Interviewer: A histidine sits on an exposed strand edge of our target, the ChsH2 C-terminal OB-fold domain-containing protein from Actinomycetes.

The target sequence is: MNTTLDGSVSVPIADLDTDHPIGRFPEGLRLVGTRCNRCGTAMLGERIVCSNCVSEDVTRVGLPETGTLYSFTRIHVGGDRPRAIGYVDLDGVDVRTLTDLSDAAGDLRPDTTVRLVTDGDAWHFTPIADK

The starting minibinder, 68 residues long, is: PLKLVLEPVERNGKYVKYKVKSPDDPGIYFEITAPPDSNPVQIIVEHLSRYLGKEVRPEDLDIELIDN

How do they meet?

Designer: Every structure and effect here is computed by a predictive model rather than measured. That histidine is target His76. The binder's third strand runs alongside it, with Tyr29, Glu31 and Thr33 making backbone hydrogen bonds to target His76, Arg74 and Phe72, respectively. On the binder's helix, Glu46 hydrogen-bonds to target Tyr87 and His47 to target Thr73, while Arg50 forms a salt bridge with target Asp100.

Interviewer: Does Tyr51Arg, on the binder's helix, improve complementarity with the target?

Designer: No, predicted binding is far worse. The tyrosine rests against target Ile75 and Val77, and with arginine the model cannot place the binder reliably. A charged side chain probably suits that nonpolar patch poorly.

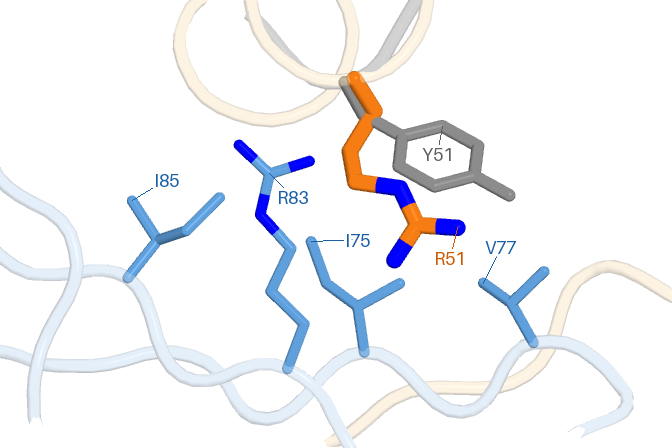
Tyr51Arg laid onto the earlier pose near target Ile75 and Val77, with the old side chain gray, the new one orange and target residues blue. Here and below, any dashes link polar atoms that lie close in one sampled model; a bond that most other predictions lack is treated as absent in the text.

Interviewer: Would ordering Pro35Phe give me a better binder than I have now?

Designer: No, it is predicted to be worse. This loop proline lies against target Tyr70. Phenylalanine keeps that contact and also reaches target Pro110, so the contacts don't explain the loss. Proline's rigidity may help shape the end of the strand.

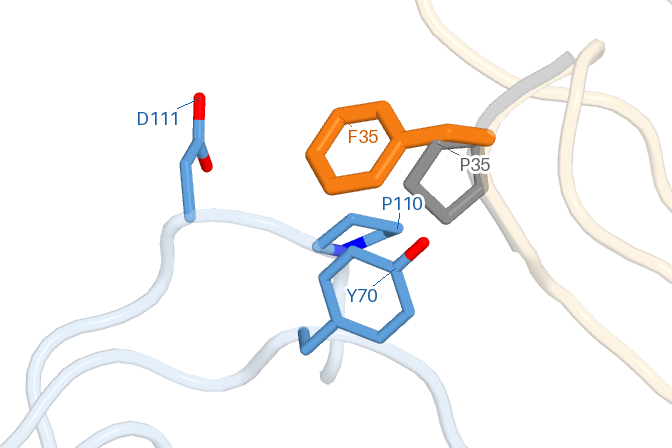
Pro35Phe near target Tyr70 and Pro110, with the old binder laid onto the new pose.

Interviewer: Claim: the Ala34Glu variant and the running best bind about equally. True or false?

Designer: False; its modelled binding is far worse. This third-strand alanine only grazes target Ser71, as does glutamate. With no change in contacts to blame, I suspect the position has little room for a larger side chain.

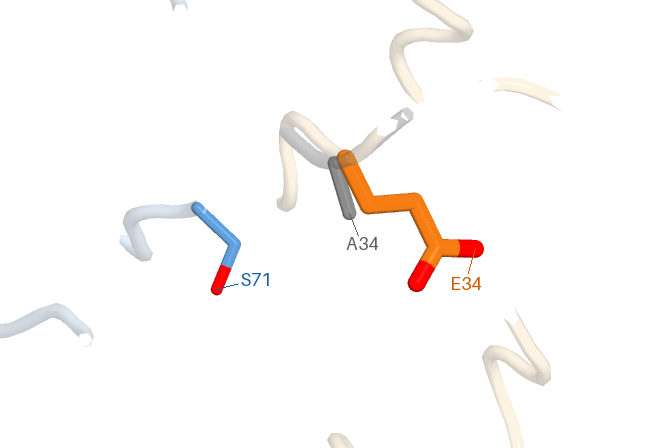
Ala34Glu beside target Ser71.

Interviewer: Does Ala34Tyr improve the fit there?

Designer: No, computed binding worsens sharply. Where alanine brushes target Ser71, tyrosine leaves the complex without a dependable arrangement. A charged and an aromatic replacement both fail, which suggests that size is the problem.

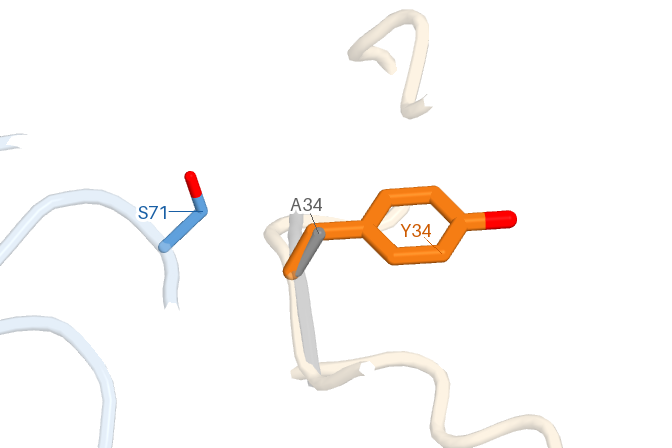
Ala34Tyr beside target Ser71.

Interviewer: Would Thr33Met, next along that strand, give me a better binder?

Designer: No, an equivalent one by prediction, so threonine stays. Both residues pair with the backbone of target Phe72 and lie against that residue and target Pro110. Backbone pairing needs no particular side chain, which may explain the tolerance. Binder Glu31 gains a salt bridge to target Arg74, without evident benefit.

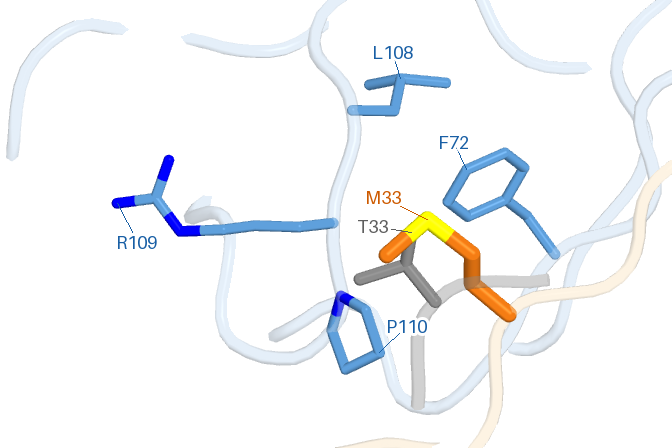
Thr33Met near target Phe72 and Pro110.

Interviewer: True or false: Glu46Ile binds about as well as the running best?

Designer: False; it is expected to bind far worse. Isoleucine on the helix touches target Tyr87 and Leu98, but cannot make glutamate's hydrogen bond to that tyrosine. Binder His47 also loses its packing against the same residue. The added nonpolar contact seems a poor exchange for the polar one.

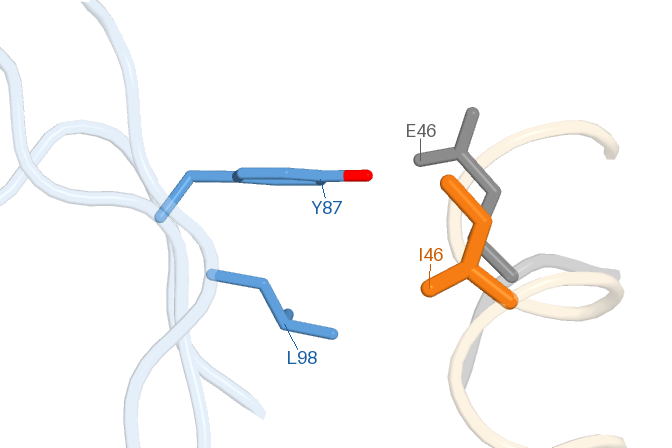
Glu46Ile near target Tyr87 and Leu98.

Interviewer: Do Phe30Ser, Ile43Met and Arg50Glu together improve complementarity?

Designer: No, predicted binding worsens. On the strand, serine keeps phenylalanine's contact with target Ile75 but loses target Thr73. On the helix, methionine settles against target Tyr70 and Ser71, where isoleucine only skims the surface. Glutamate replaces the salt bridge to target Asp100 with a pairing of negative charges. Repulsion is a plausible cause, but no substitution is isolated.

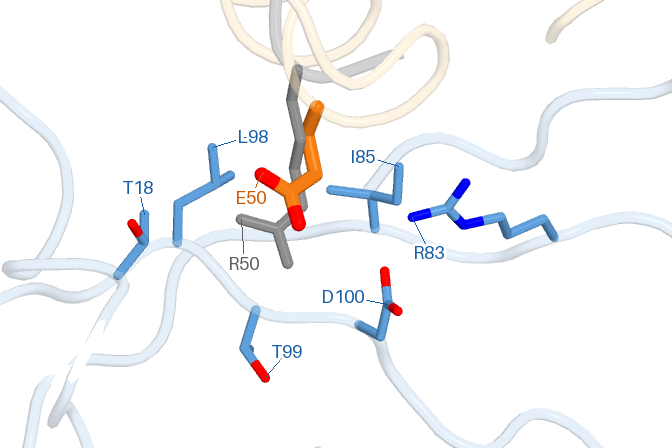
Arg50Glu near target Ile85, Leu98 and Asp100.

Interviewer: Would ordering Phe30Tyr get me a better binder?

Designer: Yes, a better one by prediction, and it becomes the running best. Tyrosine stays on target Ile75, though it loses target Thr73. Nearby, binder Gly27 gains a backbone hydrogen bond with target Gly78, binder Ile28 meets target Val77 as binder Tyr51 leaves it, and binder Tyr29 adds a hydrogen bond to target His76. The added hydroxyl may act indirectly, seating the strand so that the pairing extends.

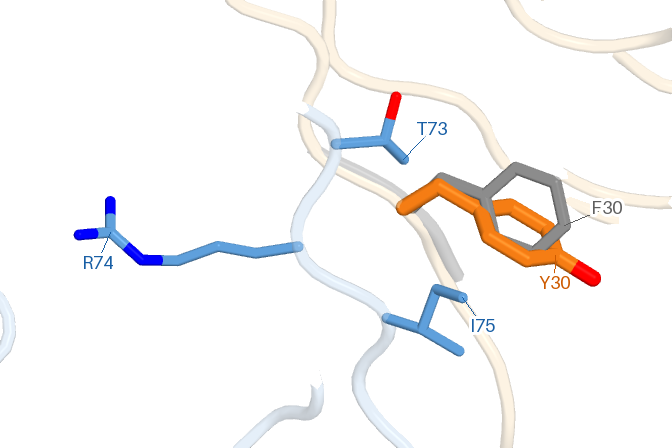
Phe30Tyr near target Thr73, Arg74 and Ile75.

Interviewer: Claim: a variant with Ile28Arg, Tyr30Ile and Ile43Leu matches the running best. True or false?

Designer: False; it is modelled to bind worse. Binder positions 28 and 30 still touch target Val77 and Ile75, and the leucine leans on target Tyr87. However, the backbone bond to target Gly78 disappears, and binder His47 loses contact with target Phe72 and Gly86. The seating seems poorer, though I can't say which substitution is responsible.

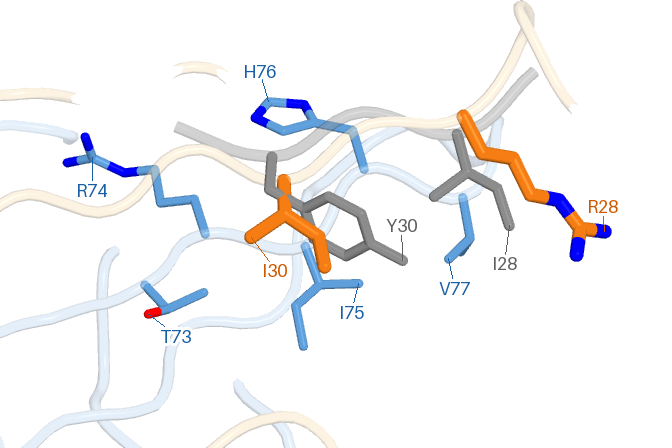
Tyr30Ile and Ile28Arg along target Thr73 to Val77.

Interviewer: Does Ile43Ser, on its own, improve the interface?

Designer: No, predicted binding falls steeply. Isoleucine only skims target Ser71, Thr73 and Tyr87, and serine makes no lasting contact. Yet the strand contacts gained with Phe30Tyr vanish too. I infer that nonpolar bulk here helps hold the binder's helix and sheet in position.

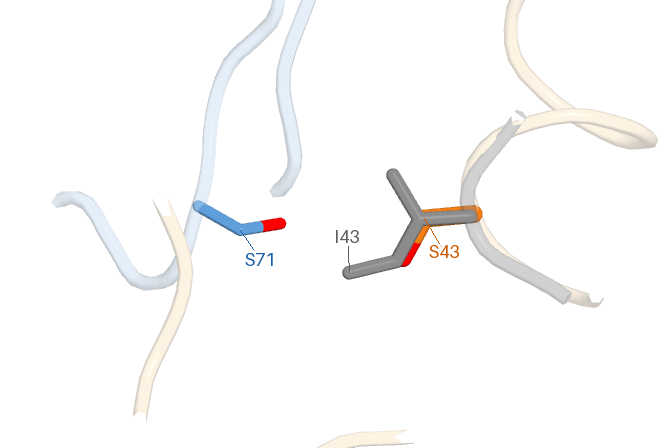
Ile43Ser near target Ser71, with the old binder laid onto the new pose.

Interviewer: Would Ile32His be a better binder to order?

Designer: Yes, it is predicted to be better, and it carries forward with Tyr30. Isoleucine on the third strand merely rests against target Thr73, whereas histidine hydrogen-bonds to it, which probably suits the threonine's hydroxyl. Binder Glu31 gains a salt bridge with target Arg74, and binder Ile44 meets target Thr73. The improvement comes despite losing the strand contacts gained with Phe30Tyr.

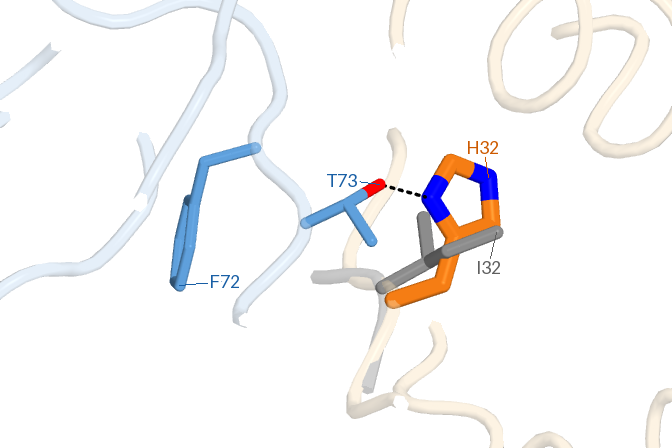
Ile32His near target Phe72 and Thr73, with the old binder laid onto the new pose.

Interviewer: True or false: Arg50Ile and the running best bind about equally?

Designer: False; the variant is computed to bind far worse. Arginine stretches across target Ile85, Leu98, Thr99 and Trp123 and pairs its charge with target Asp100. Isoleucine retains only Ile85 and Leu98 among those partners, so it seems to lack both reach and charge.

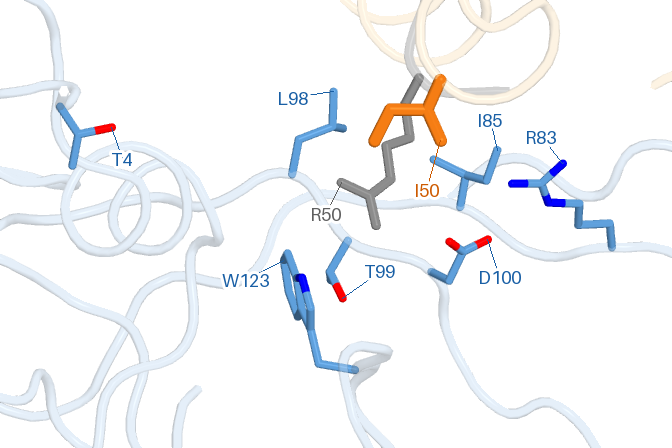
Arg50Ile near target Ile85, Leu98, Asp100 and Trp123.

Interviewer: Does Arg50Met improve complementarity?

Designer: No, modelled binding worsens, though less severely. Methionine covers target Ile85, Leu98 and Thr99 but misses target Trp123 and the salt bridge. Its flexible chain may imitate arginine's nonpolar stem without replacing the charged tip.

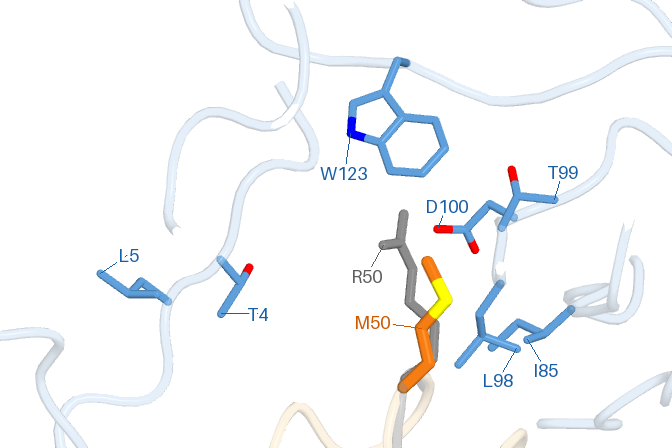
Arg50Met near target Ile85, Leu98, Thr99 and Asp100.

Interviewer: Would ordering Ile28Val, Tyr29Trp and Glu46Asp together give me a better binder?

Designer: Yes, the prediction is better, and all three join the running best. Valine touches target Val77, where isoleucine has no stable contact. Tryptophan keeps tyrosine's backbone pairing and packing with target His76, and aspartate preserves the hydrogen bond to target Tyr87 with a shorter chain. Binder Gly27 pairs with target Gly78 again, while binder Leu48 and Tyr51 gain contacts with target Ile75 and Ile85, respectively. The fit appears closer, but the credit belongs to the set.

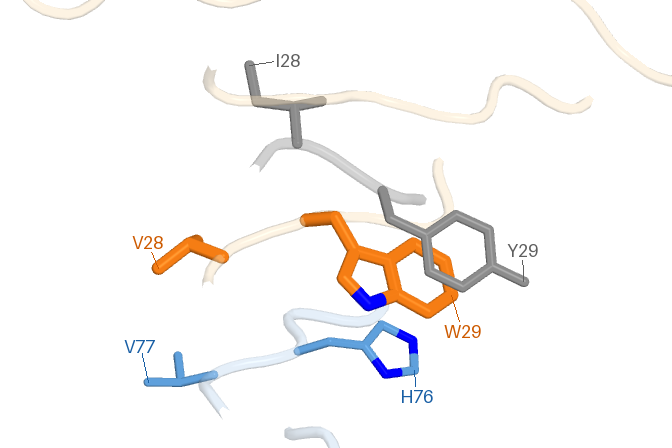
Tyr29Trp and Ile28Val beside target His76 and Val77.

Interviewer: Claim: Thr33Val binds about as well as the running best. True or false?

Designer: True, they are predicted to be about equal, and threonine stays. Valine has a similar shape and keeps the backbone pairing and the contacts with target Phe72 and Pro110. Threonine's hydroxyl appears dispensable, as methionine also suggests.

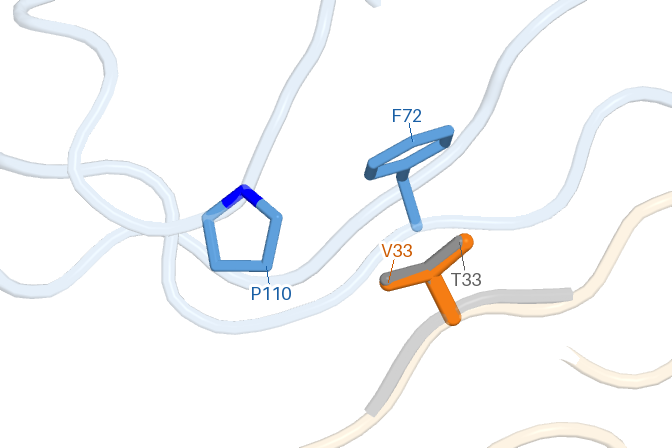
Thr33Val near target Phe72 and Pro110.

Interviewer: Does Arg50Leu improve the fit?

Designer: No, computed binding worsens. Leucine still covers target Ile85, Leu98 and Thr99, but gives up the salt bridge to target Asp100 and a hydrogen bond to the backbone of target Leu98. Other helix contacts shift, some gained and some lost. Again, arginine's polar tip seems to matter.

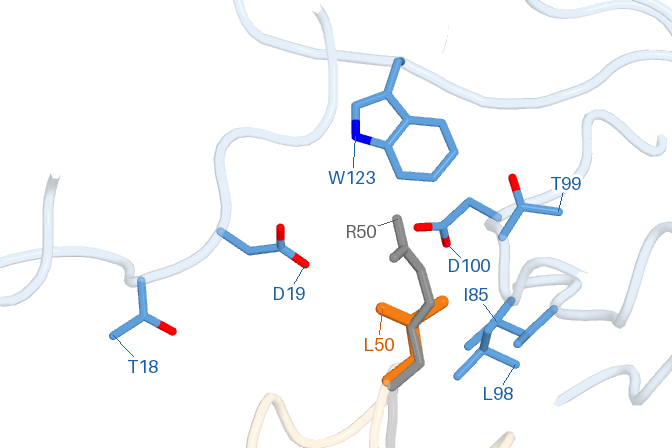
Arg50Leu near target Ile85, Leu98, Thr99 and Asp100.

Interviewer: Would Glu59Ser give me a better binder than I have now?

Designer: No, an equivalent one is expected, so it isn't kept. Neither residue at this loop position stays in touch with the target, which probably explains the indifference.

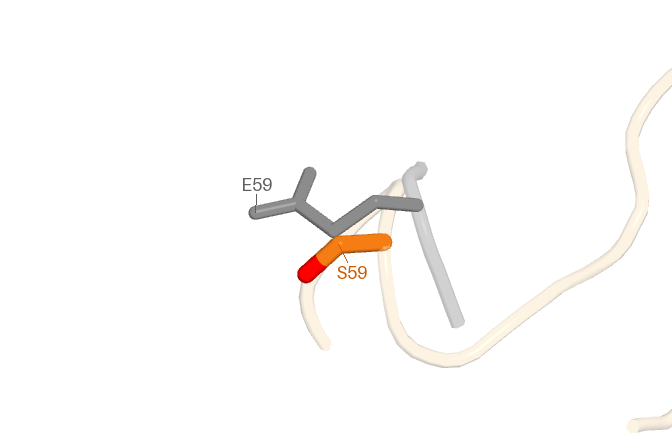
Glu59Ser, with no target residue close enough to be drawn.

Interviewer: True or false: combining Pro23Leu, Ile44Phe and Arg50Leu leaves binding about the same?

Designer: True, by prediction, and the running best stands. Binder position 23, in a loop, has no lasting target contact either way, and phenylalanine on the helix meets target Thr73 as isoleucine does. Binder Leu50 again lacks arginine's polar bonds. Since Arg50Leu alone is worse, one or both companions apparently compensate, though the contacts don't reveal how.

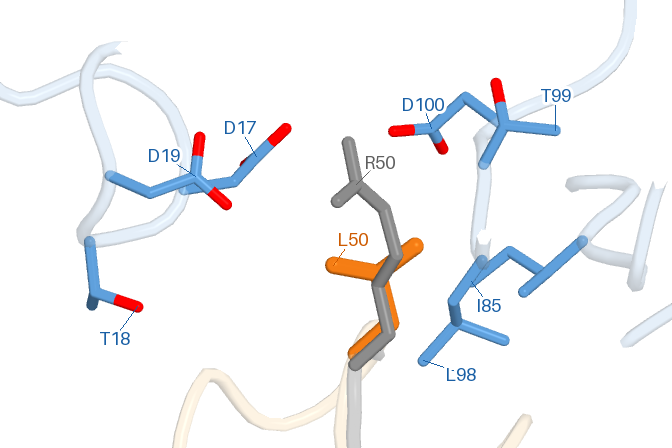
Arg50Leu in the combined variant, near target Ile85, Leu98 and Asp100.

Interviewer: Which design is best overall?

Designer: The one carrying Ile28Val, Tyr29Trp, Phe30Tyr, Ile32His and Glu46Asp. It is predicted to bind far better than the start, and its interface is modelled with confidence.

Its sequence is: PLKLVLEPVERNGKYVKYKVKSPDDPGVWYEHTAPPDSNPVQIIVDHLSRYLGKEVRPEDLDIELIDN

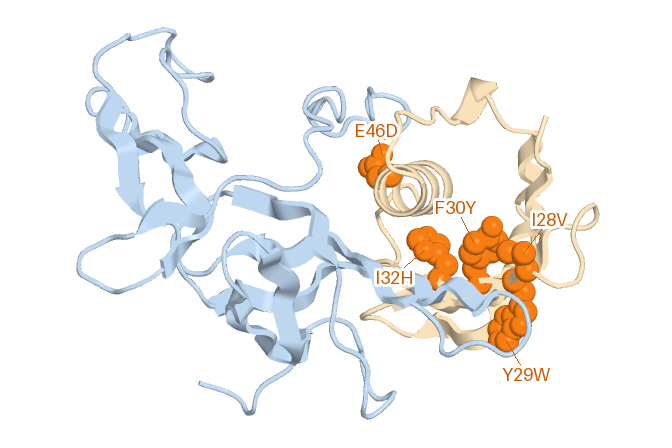
The whole final complex, with the target pale blue, the binder pale orange and side chains that differ from the start as orange spheres.

Interviewer: What does this target want from a binder?

Designer: The predictions favor a strand paired along the target's edge from Phe72 to Gly78. On that binder strand, they favor tyrosine at 30 against target Ile75 and histidine at 32 bonding to target Thr73. Binder Val28 and Trp29 help as a set with Asp46, while position 33 accepts threonine, valine or methionine.

On the binder's helix, they favor nonpolar bulk at 43, a carboxylate at 46 for target Tyr87, arginine at 50 for target Asp100, and tyrosine at 51 over target Ile75. Binder His47 is central, bonding to target Ser71 and Thr73, though no trial varies it.

They argue against enlarging binder Ala34, putting phenylalanine at 35, serine at 43, isoleucine at 46 or arginine at 51, and removing the positive charge at 50 without compensation elsewhere.